# A minibinder against CutA, change by change

The starting design is a helical minibinder of 77 residues that lays its fourth helix across the target, the divalent-cation tolerance protein CutA from the Alteromonas/Salinimonas group.

Target sequence: MTIKLILCTVPNEDVANDIAYALLQNKLAACVNIIKGIRSVYEWQGKIETDTECQLIIKTNTQKVLQAYEKVSKLHPYDVPEWLELNAEASHAYGHWLQATLQ

Starting binder: GISPAEFEAMLRELMEKYRDDPEEFRELMRLGRKGASEAIREIFAFFGITDPEDKADLYKAFHRNAELVARIAREAQ

Co-folded model of the target and the binder:
């Protein structure tokens, strides 16, 4: 069963928690993993910057992903948040649970 | 959202709270600009901000107005 797996970084745990709870409470994601203490290395205004951030892994489906993006964009500190959508093949049992949860 | 003018007024109100400790205010601005959890929680508490969308508005204001934050931090004392 094909599901949507979303990679989205946030600057701290409080933002991570606010987003995760909002997505679950609105049935826009079935599960959100929060990976703390990631090091982000990137170029900004001609300089290499390093920050400690959190990685969200958001599990949702094709029907909810646009609304999930809209909700996250409202809660995210950045004007252009990282939002990478991947298609993933879930086991039948997990995929069924996910679809039922998002109803 | 928070306009730049509204955001400036908020920062000046916060600066007034710290009038007797300008070094603490400057550190709060530096950490708030970086999104450090403890600093930003203190700012939310001062303004009574609890709703996640209102929190996001303040995070975005810090992100969008970095020069203003730096200028106001320098004006402290």

Nothing here has been measured; structures and outcomes alike are computed predictions.

Along helix 4, the binder's Pro52, Glu53, Lys55 and Ala56 meet the target's helices around Asp18, Lys71 and Leu75. The binder's Tyr59, Lys60, His63 and Arg64 follow the target loop from His76 to Asp79. Outside this helix, the binder's Gly35 and Arg41 reach the target's Asn12 and Asp14.

## Trial 1: K60N

The binder's Lys60 hydrogen-bonds to the target backbone at Ser73 and His76 and rests against Pro77. If it became asparagine, predicted binding would be severely compromised. No reliable pose emerges, plausibly because asparagine is too short to bridge those backbone groups.

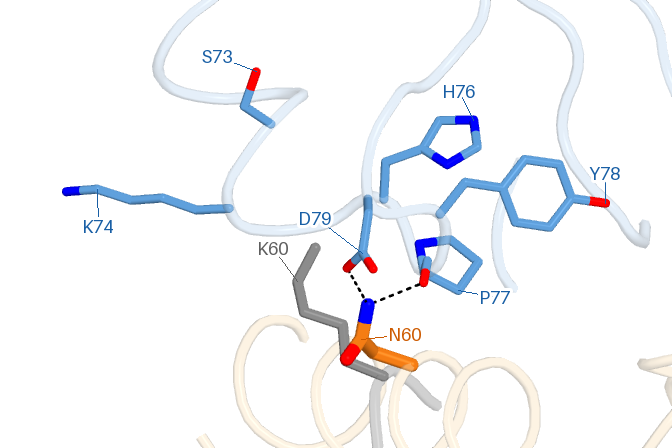
K60N, with the old side chain gray, the new one orange, and target residues including Ser73, His76 and Pro77 blue. The close-ups each come from a single predicted structure, whose polar contacts are dashed; the text goes by what most predictions agree on, which may be fewer bonds.

## Trial 2: Y59M

Next door, Tyr59 lies against the target's Val15 and Pro77 and hydrogen-bonds to Asn12. The Y59M form is predicted to perform far worse than the starting design. It cannot be placed with confidence, which suggests that a flexible hydrophobic chain is no substitute for the broad phenol ring.

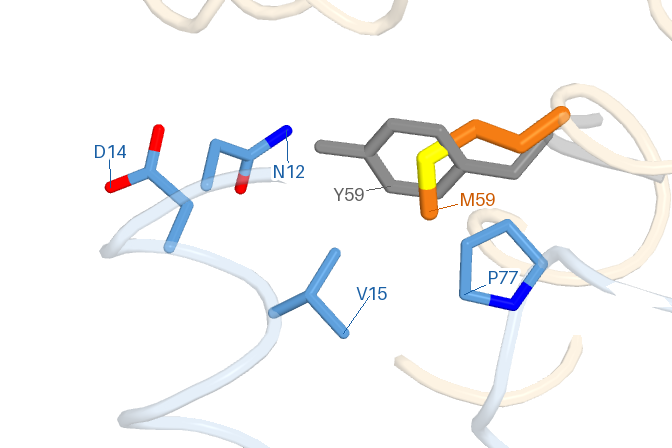
Y59M beside the target's Asn12, Val15 and Pro77.

## Trial 3: G35L

Gly35, in a binder loop, offers only a backbone hydrogen bond to the target's Asn12. The predicted affinity of the G35L variant comes out ahead of the start. Leucine keeps that bond and also covers the target's Pro11 and Pro77, probably burying nonpolar surface that glycine leaves open. Leu35 is carried forward.

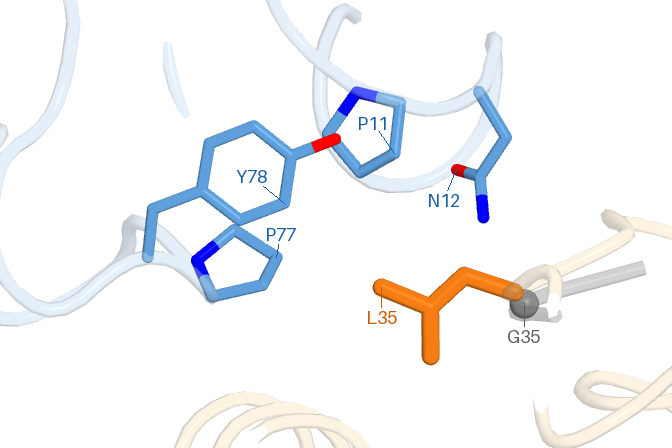
G35L with the target's Pro11, Asn12 and Pro77.

## Trial 4: K55R and A66P

Lys55 in helix 4 forms a salt bridge with the target's Asp18, while Ala66 in helix 5 has no lasting target contact. As modelled, the double mutant looks like an improvement, and both changes stay. Arg55 keeps the bridge, Pro66 remains off the interface, and the binder's Glu53 gains a bridge to the target's Lys74. Arginine may pair better with the carboxylate, but its effect cannot be separated from the proline's.

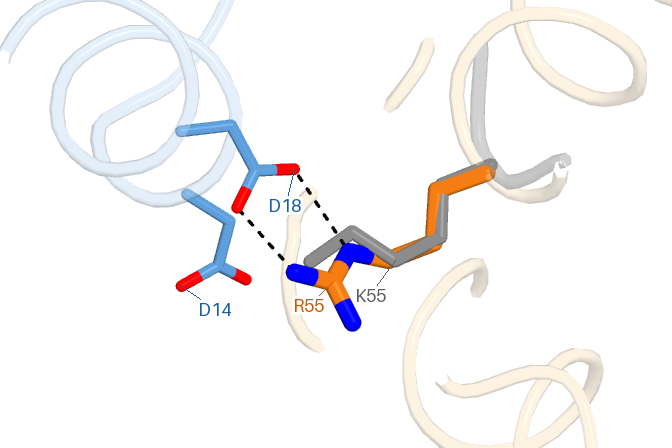
K55R near the target's Asp14 and Asp18.

## Trial 5: R41Y

From helix 3, Arg41 leans on the target's Asp14 and pairs with its charge. Once R41Y is introduced, the design is expected to become a much weaker binder. No convincing pose remains, presumably because tyrosine supplies bulk without the positive charge this acidic patch favors.

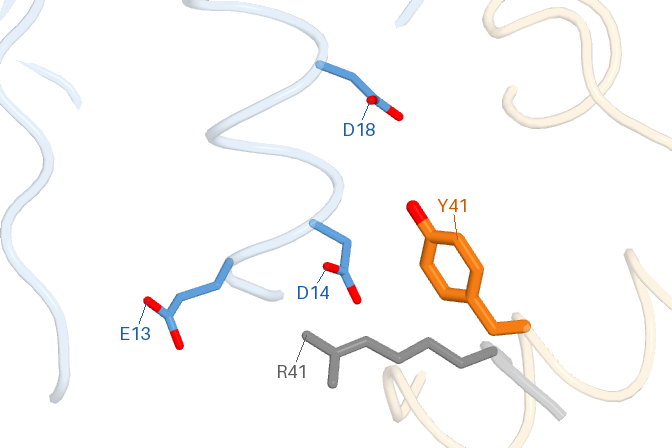
R41Y by the target's Glu13, Asp14 and Asp18.

## Trial 6: R41E and A56G

Here Arg41, the partner of the target's Asp14, changes along with Ala56, which sits against the target's Leu75. This variant is expected to bind far more weakly than the best design so far. Its placement is uncertain. Glutamate could repel Asp14, and glycine removes a methyl group and may loosen helix 4; either might be responsible.

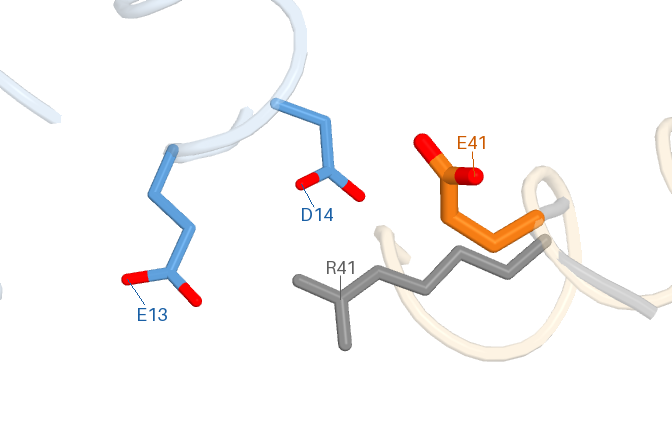
R41E near the target's Glu13 and Asp14, with the variant laid onto the earlier design's pose.

## Trial 7: Y59A

Tyr59 still covers the target's Val15 and Pro77. If it were cut back to alanine, predicted binding would suffer badly. Ala59 only grazes Pro77, and nearby contacts shift, with the binder's Glu53 losing its bridge to the target's Lys74 and Lys60 its bond to the target's His76. Taken with the methionine result, this points to the ring as an anchor.

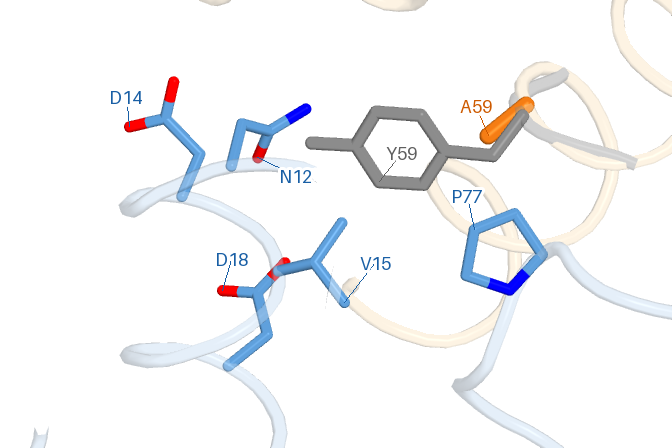
Y59A among target residues including Val15 and Pro77.

## Trial 8: S37A

Ser37 in helix 3 just brushes the target's Asn12, Glu13 and Asp14. The S37A form is computed to perform on a par with the best design so far. Alanine settles against Asn12, but the bridge from the binder's Glu53 to the target's Lys74 lapses, perhaps offsetting any gain. The change is not kept.

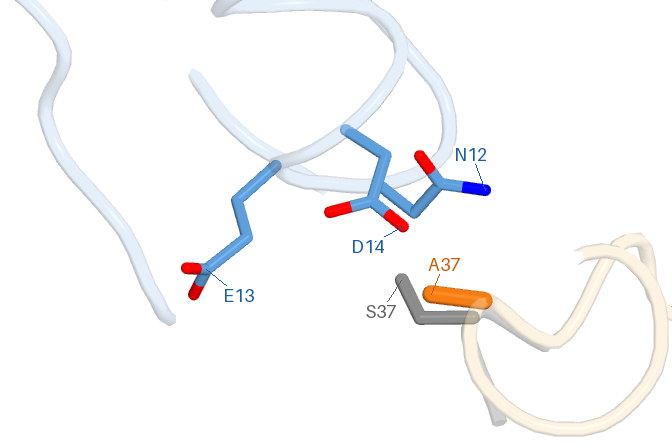
S37A facing the target's Asn12, Glu13 and Asp14.

## Trial 9: L35M and S37A

Leu35 lies on the target's Pro11 and Pro77, and now changes together with the lightly engaged Ser37. The pair's modelled affinity comes out ahead, and both are carried forward. Met35 retains leucine's contacts, Ala37 meets the target's Asn12, and the binder's His63 gains a hydrogen bond to the target backbone at Asp79. Since S37A alone is neutral, the benefit likely comes from methionine's more adaptable fit or from the combination.

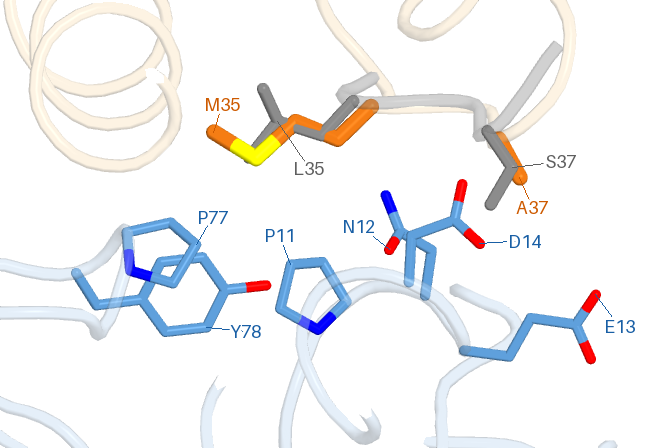
L35M and S37A with target residues including Pro11, Asn12 and Pro77.

## Trial 10: K60Q and H63N

Lys60 holds the target backbone at Ser73 and His76, while His63, a turn along, lies across the target's Pro77, Tyr78 and Asp79. In the prediction, this mutant looks like a large step backward. Gln60 bonds instead to the target backbone at Lys74, and Asn63 scarcely reaches the loop. Losing the lysine is already costly in K60N, so the histidine's share is unclear.

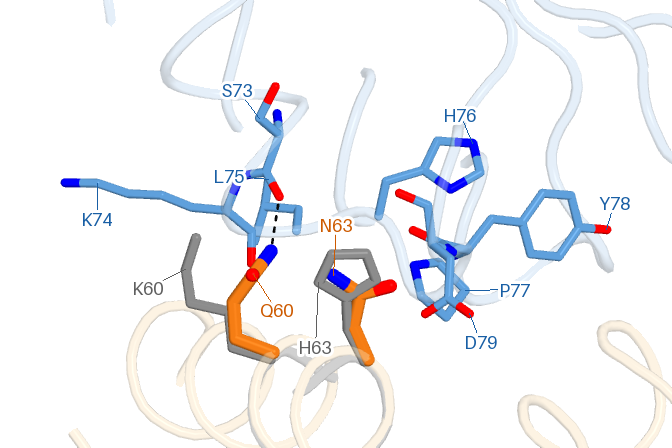
K60Q and H63N along the target's Ser73 to Asp79, with the old binder laid onto the new pose.

## Trial 11: M35G and A37S

Met35 covers the target's Pro11 and Pro77, and Ala37 abuts the target's Asn12. Once both revert to their starting residues, predicted binding becomes much weaker. The backbone bond to Asn12 survives, but the packing largely goes. The binder's His63 also leaves Pro77, and its Lys34 loses a salt bridge to the target's Asp51. Uncovering the prolines is the likeliest cause.

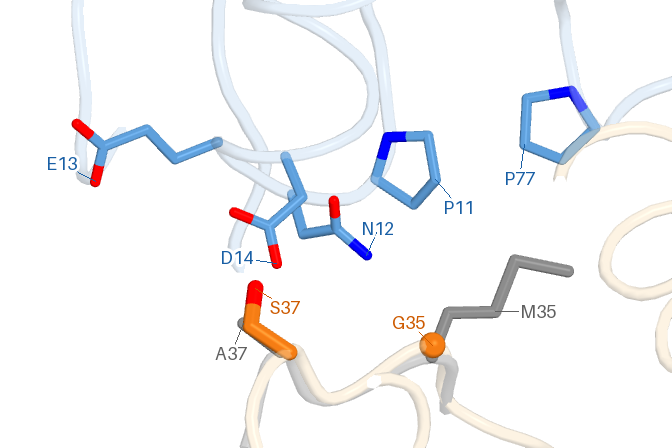
M35G and A37S near the target's Pro11, Asn12 and Pro77.

## Trial 12: I40F

Ile40 in helix 3 makes no persistent contact with the target. The I40F variant is expected to bind more strongly than the best design so far, and it is kept. The contacts do not explain this: Phe40 also stays clear, and the binder's His63 even loses its bond to the target's Asp79. Better packing within the binder is one possibility.

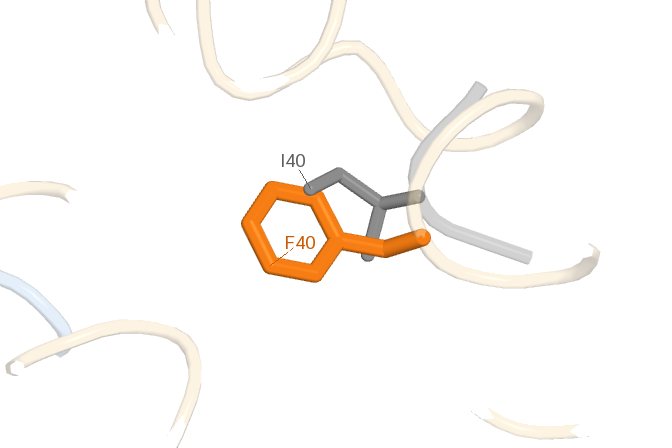
I40F, with no target residue close enough to be drawn.

## Trial 13: Y59D and R64V

Tyr59 rests on the target's Val15 and Pro77, and Arg64 forms a salt bridge with the target's Asp79. If both changes were made, modelled binding would be heavily compromised. There is no dependable pose. Aspartate would put a charge against nonpolar surface and valine cannot pair with Asp79, though losing the ring may be enough by itself.

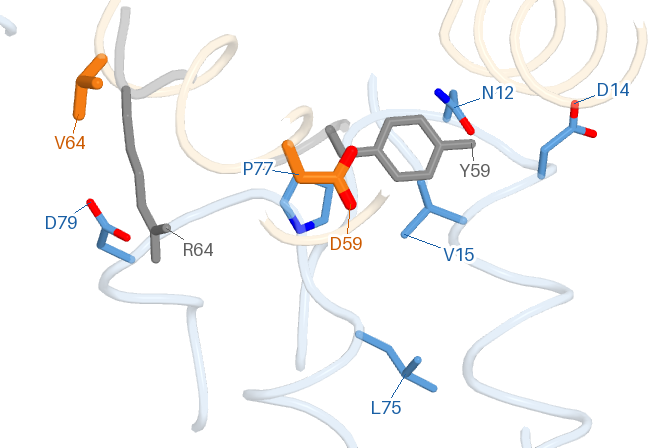
Y59D and R64V near the target's Val15, Pro77 and Asp79, with the variant laid onto the earlier design's pose.

## Trial 14: M35G and H63Y

Met35 contacts the target's Pro11 and Pro77, and His63 the target's Pro77 and Tyr78. This form is predicted to perform worse than the best design so far. Tyr63 keeps histidine's partners, while Gly35 retains only its backbone bond. The drop is milder than with M35G and A37S, so tyrosine may be tolerated, although it is not tested alone.

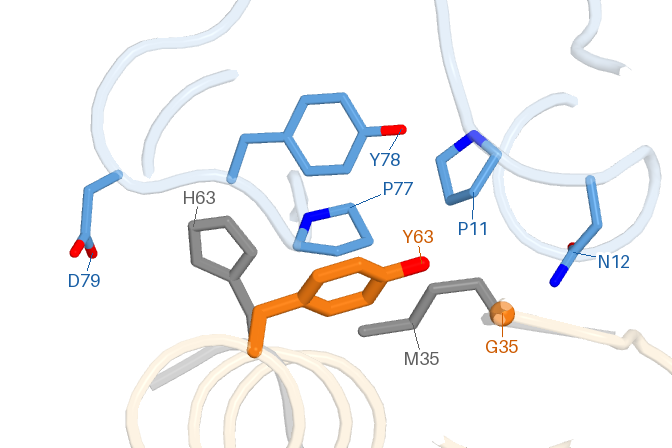
H63Y and M35G with target residues including Pro11, Pro77 and Tyr78.

## Trial 15: A37I and R55D

Ala37 fits against the target's Asn12, and Arg55 pairs with the target's Asp18. The variant's computed affinity comes out far behind, and no clear pose is found. Asp55 would face a like charge, and branched Ile37 may crowd Asn12; the two effects cannot be told apart.

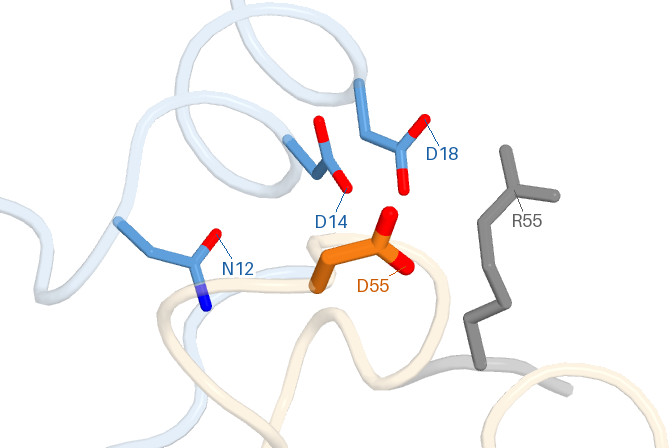
R55D near the target's Asp14 and Asp18, with the variant laid onto the earlier design's pose.

## Trial 16: A37Y

Ala37, with its methyl against the target's Asn12, now changes alone. Frankly, the modelled A37Y mutant looks like a big step backward. Tyrosine still touches Asn12, so the contacts offer no clear explanation. With serine and alanine about equal here, the site may simply lack room for a ring.

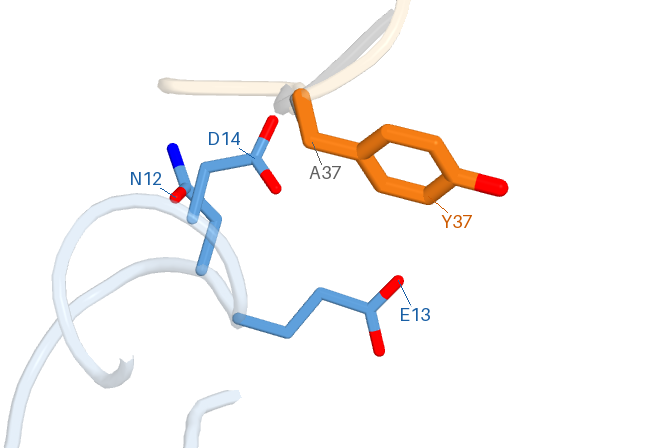
A37Y beside the target's Asn12, Glu13 and Asp14.

## Trial 17: E53K and R55M

The binder's Glu53 and Arg55 form salt bridges with the target's Lys74 and Asp18, respectively. Once both are replaced, the design becomes a far weaker binder in the prediction. Lys53 finds no steady partner, and Met55 hardly meets Asp18. The binder's Pro52 also slips off Asp18, and its Lys60 loses the bond to the target's His76. Matched charges probably help seat this end of the helix.

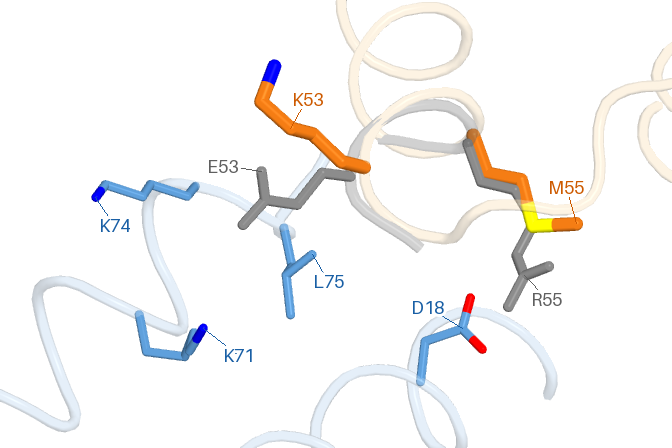
E53K and R55M with the target's Asp18, Lys71, Lys74 and Leu75.

## Trial 18: M35G and R64Q

Met35 sits on the two target prolines, and Arg64 pairs with the target's Asp79. This variant is predicted to show much weaker binding than the best design so far. Gly35 gives up the packing, Gln64 trades the salt bridge for a hydrogen bond, and the binder's His63 comes off the target's Pro77. Both changes may contribute.

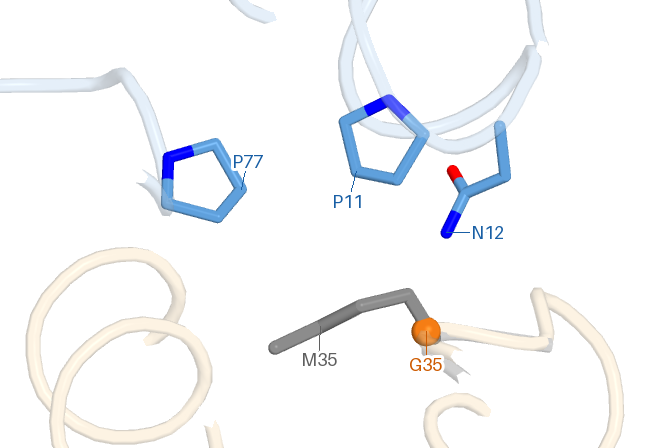
M35G by the target's Pro11, Asn12 and Pro77.

## The final design

The best design overall comes from trial 12. It carries G35M, S37A, I40F, K55R and A66P relative to the start, and is predicted to bind far better, with a confidently modelled interface.

Final binder: GISPAEFEAMLRELMEKYRDDPEEFRELMRLGRKMAAEAFREIFAFFGITDPEDRADLYKAFHRNPELVARIAREAQ

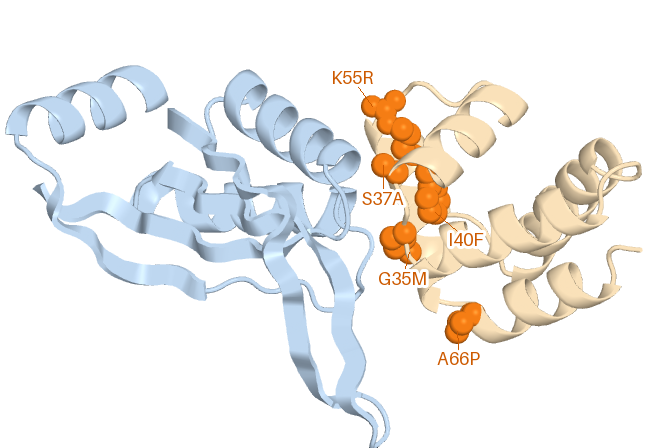
The whole final complex, with the target pale blue, the binder pale orange, and side chains that differ from the start as orange spheres.

## What this target wants

The predictions favor nonpolar packing around the target's Pro11, Val15 and Pro77. On the binder, that means tyrosine at 59, methionine or leucine at 35, and probably a ring at 63, with Lys60 reaching the target backbone alongside.

Around this center they favor complementary charges: the binder's Arg41 for the target's Glu13 and Asp14, a positive residue at 55 for Asp18, Arg64 for Asp79, and Glu53 for Lys74. Of these, only position 41 is tested alone. Binder position 37 does best small, and phenylalanine at 40 helps without any steady target contact.

They argue against stripping the side chain from 35, replacing the ring at 59, shortening Lys60, adding bulk at 37, and neutralizing or reversing the paired charges.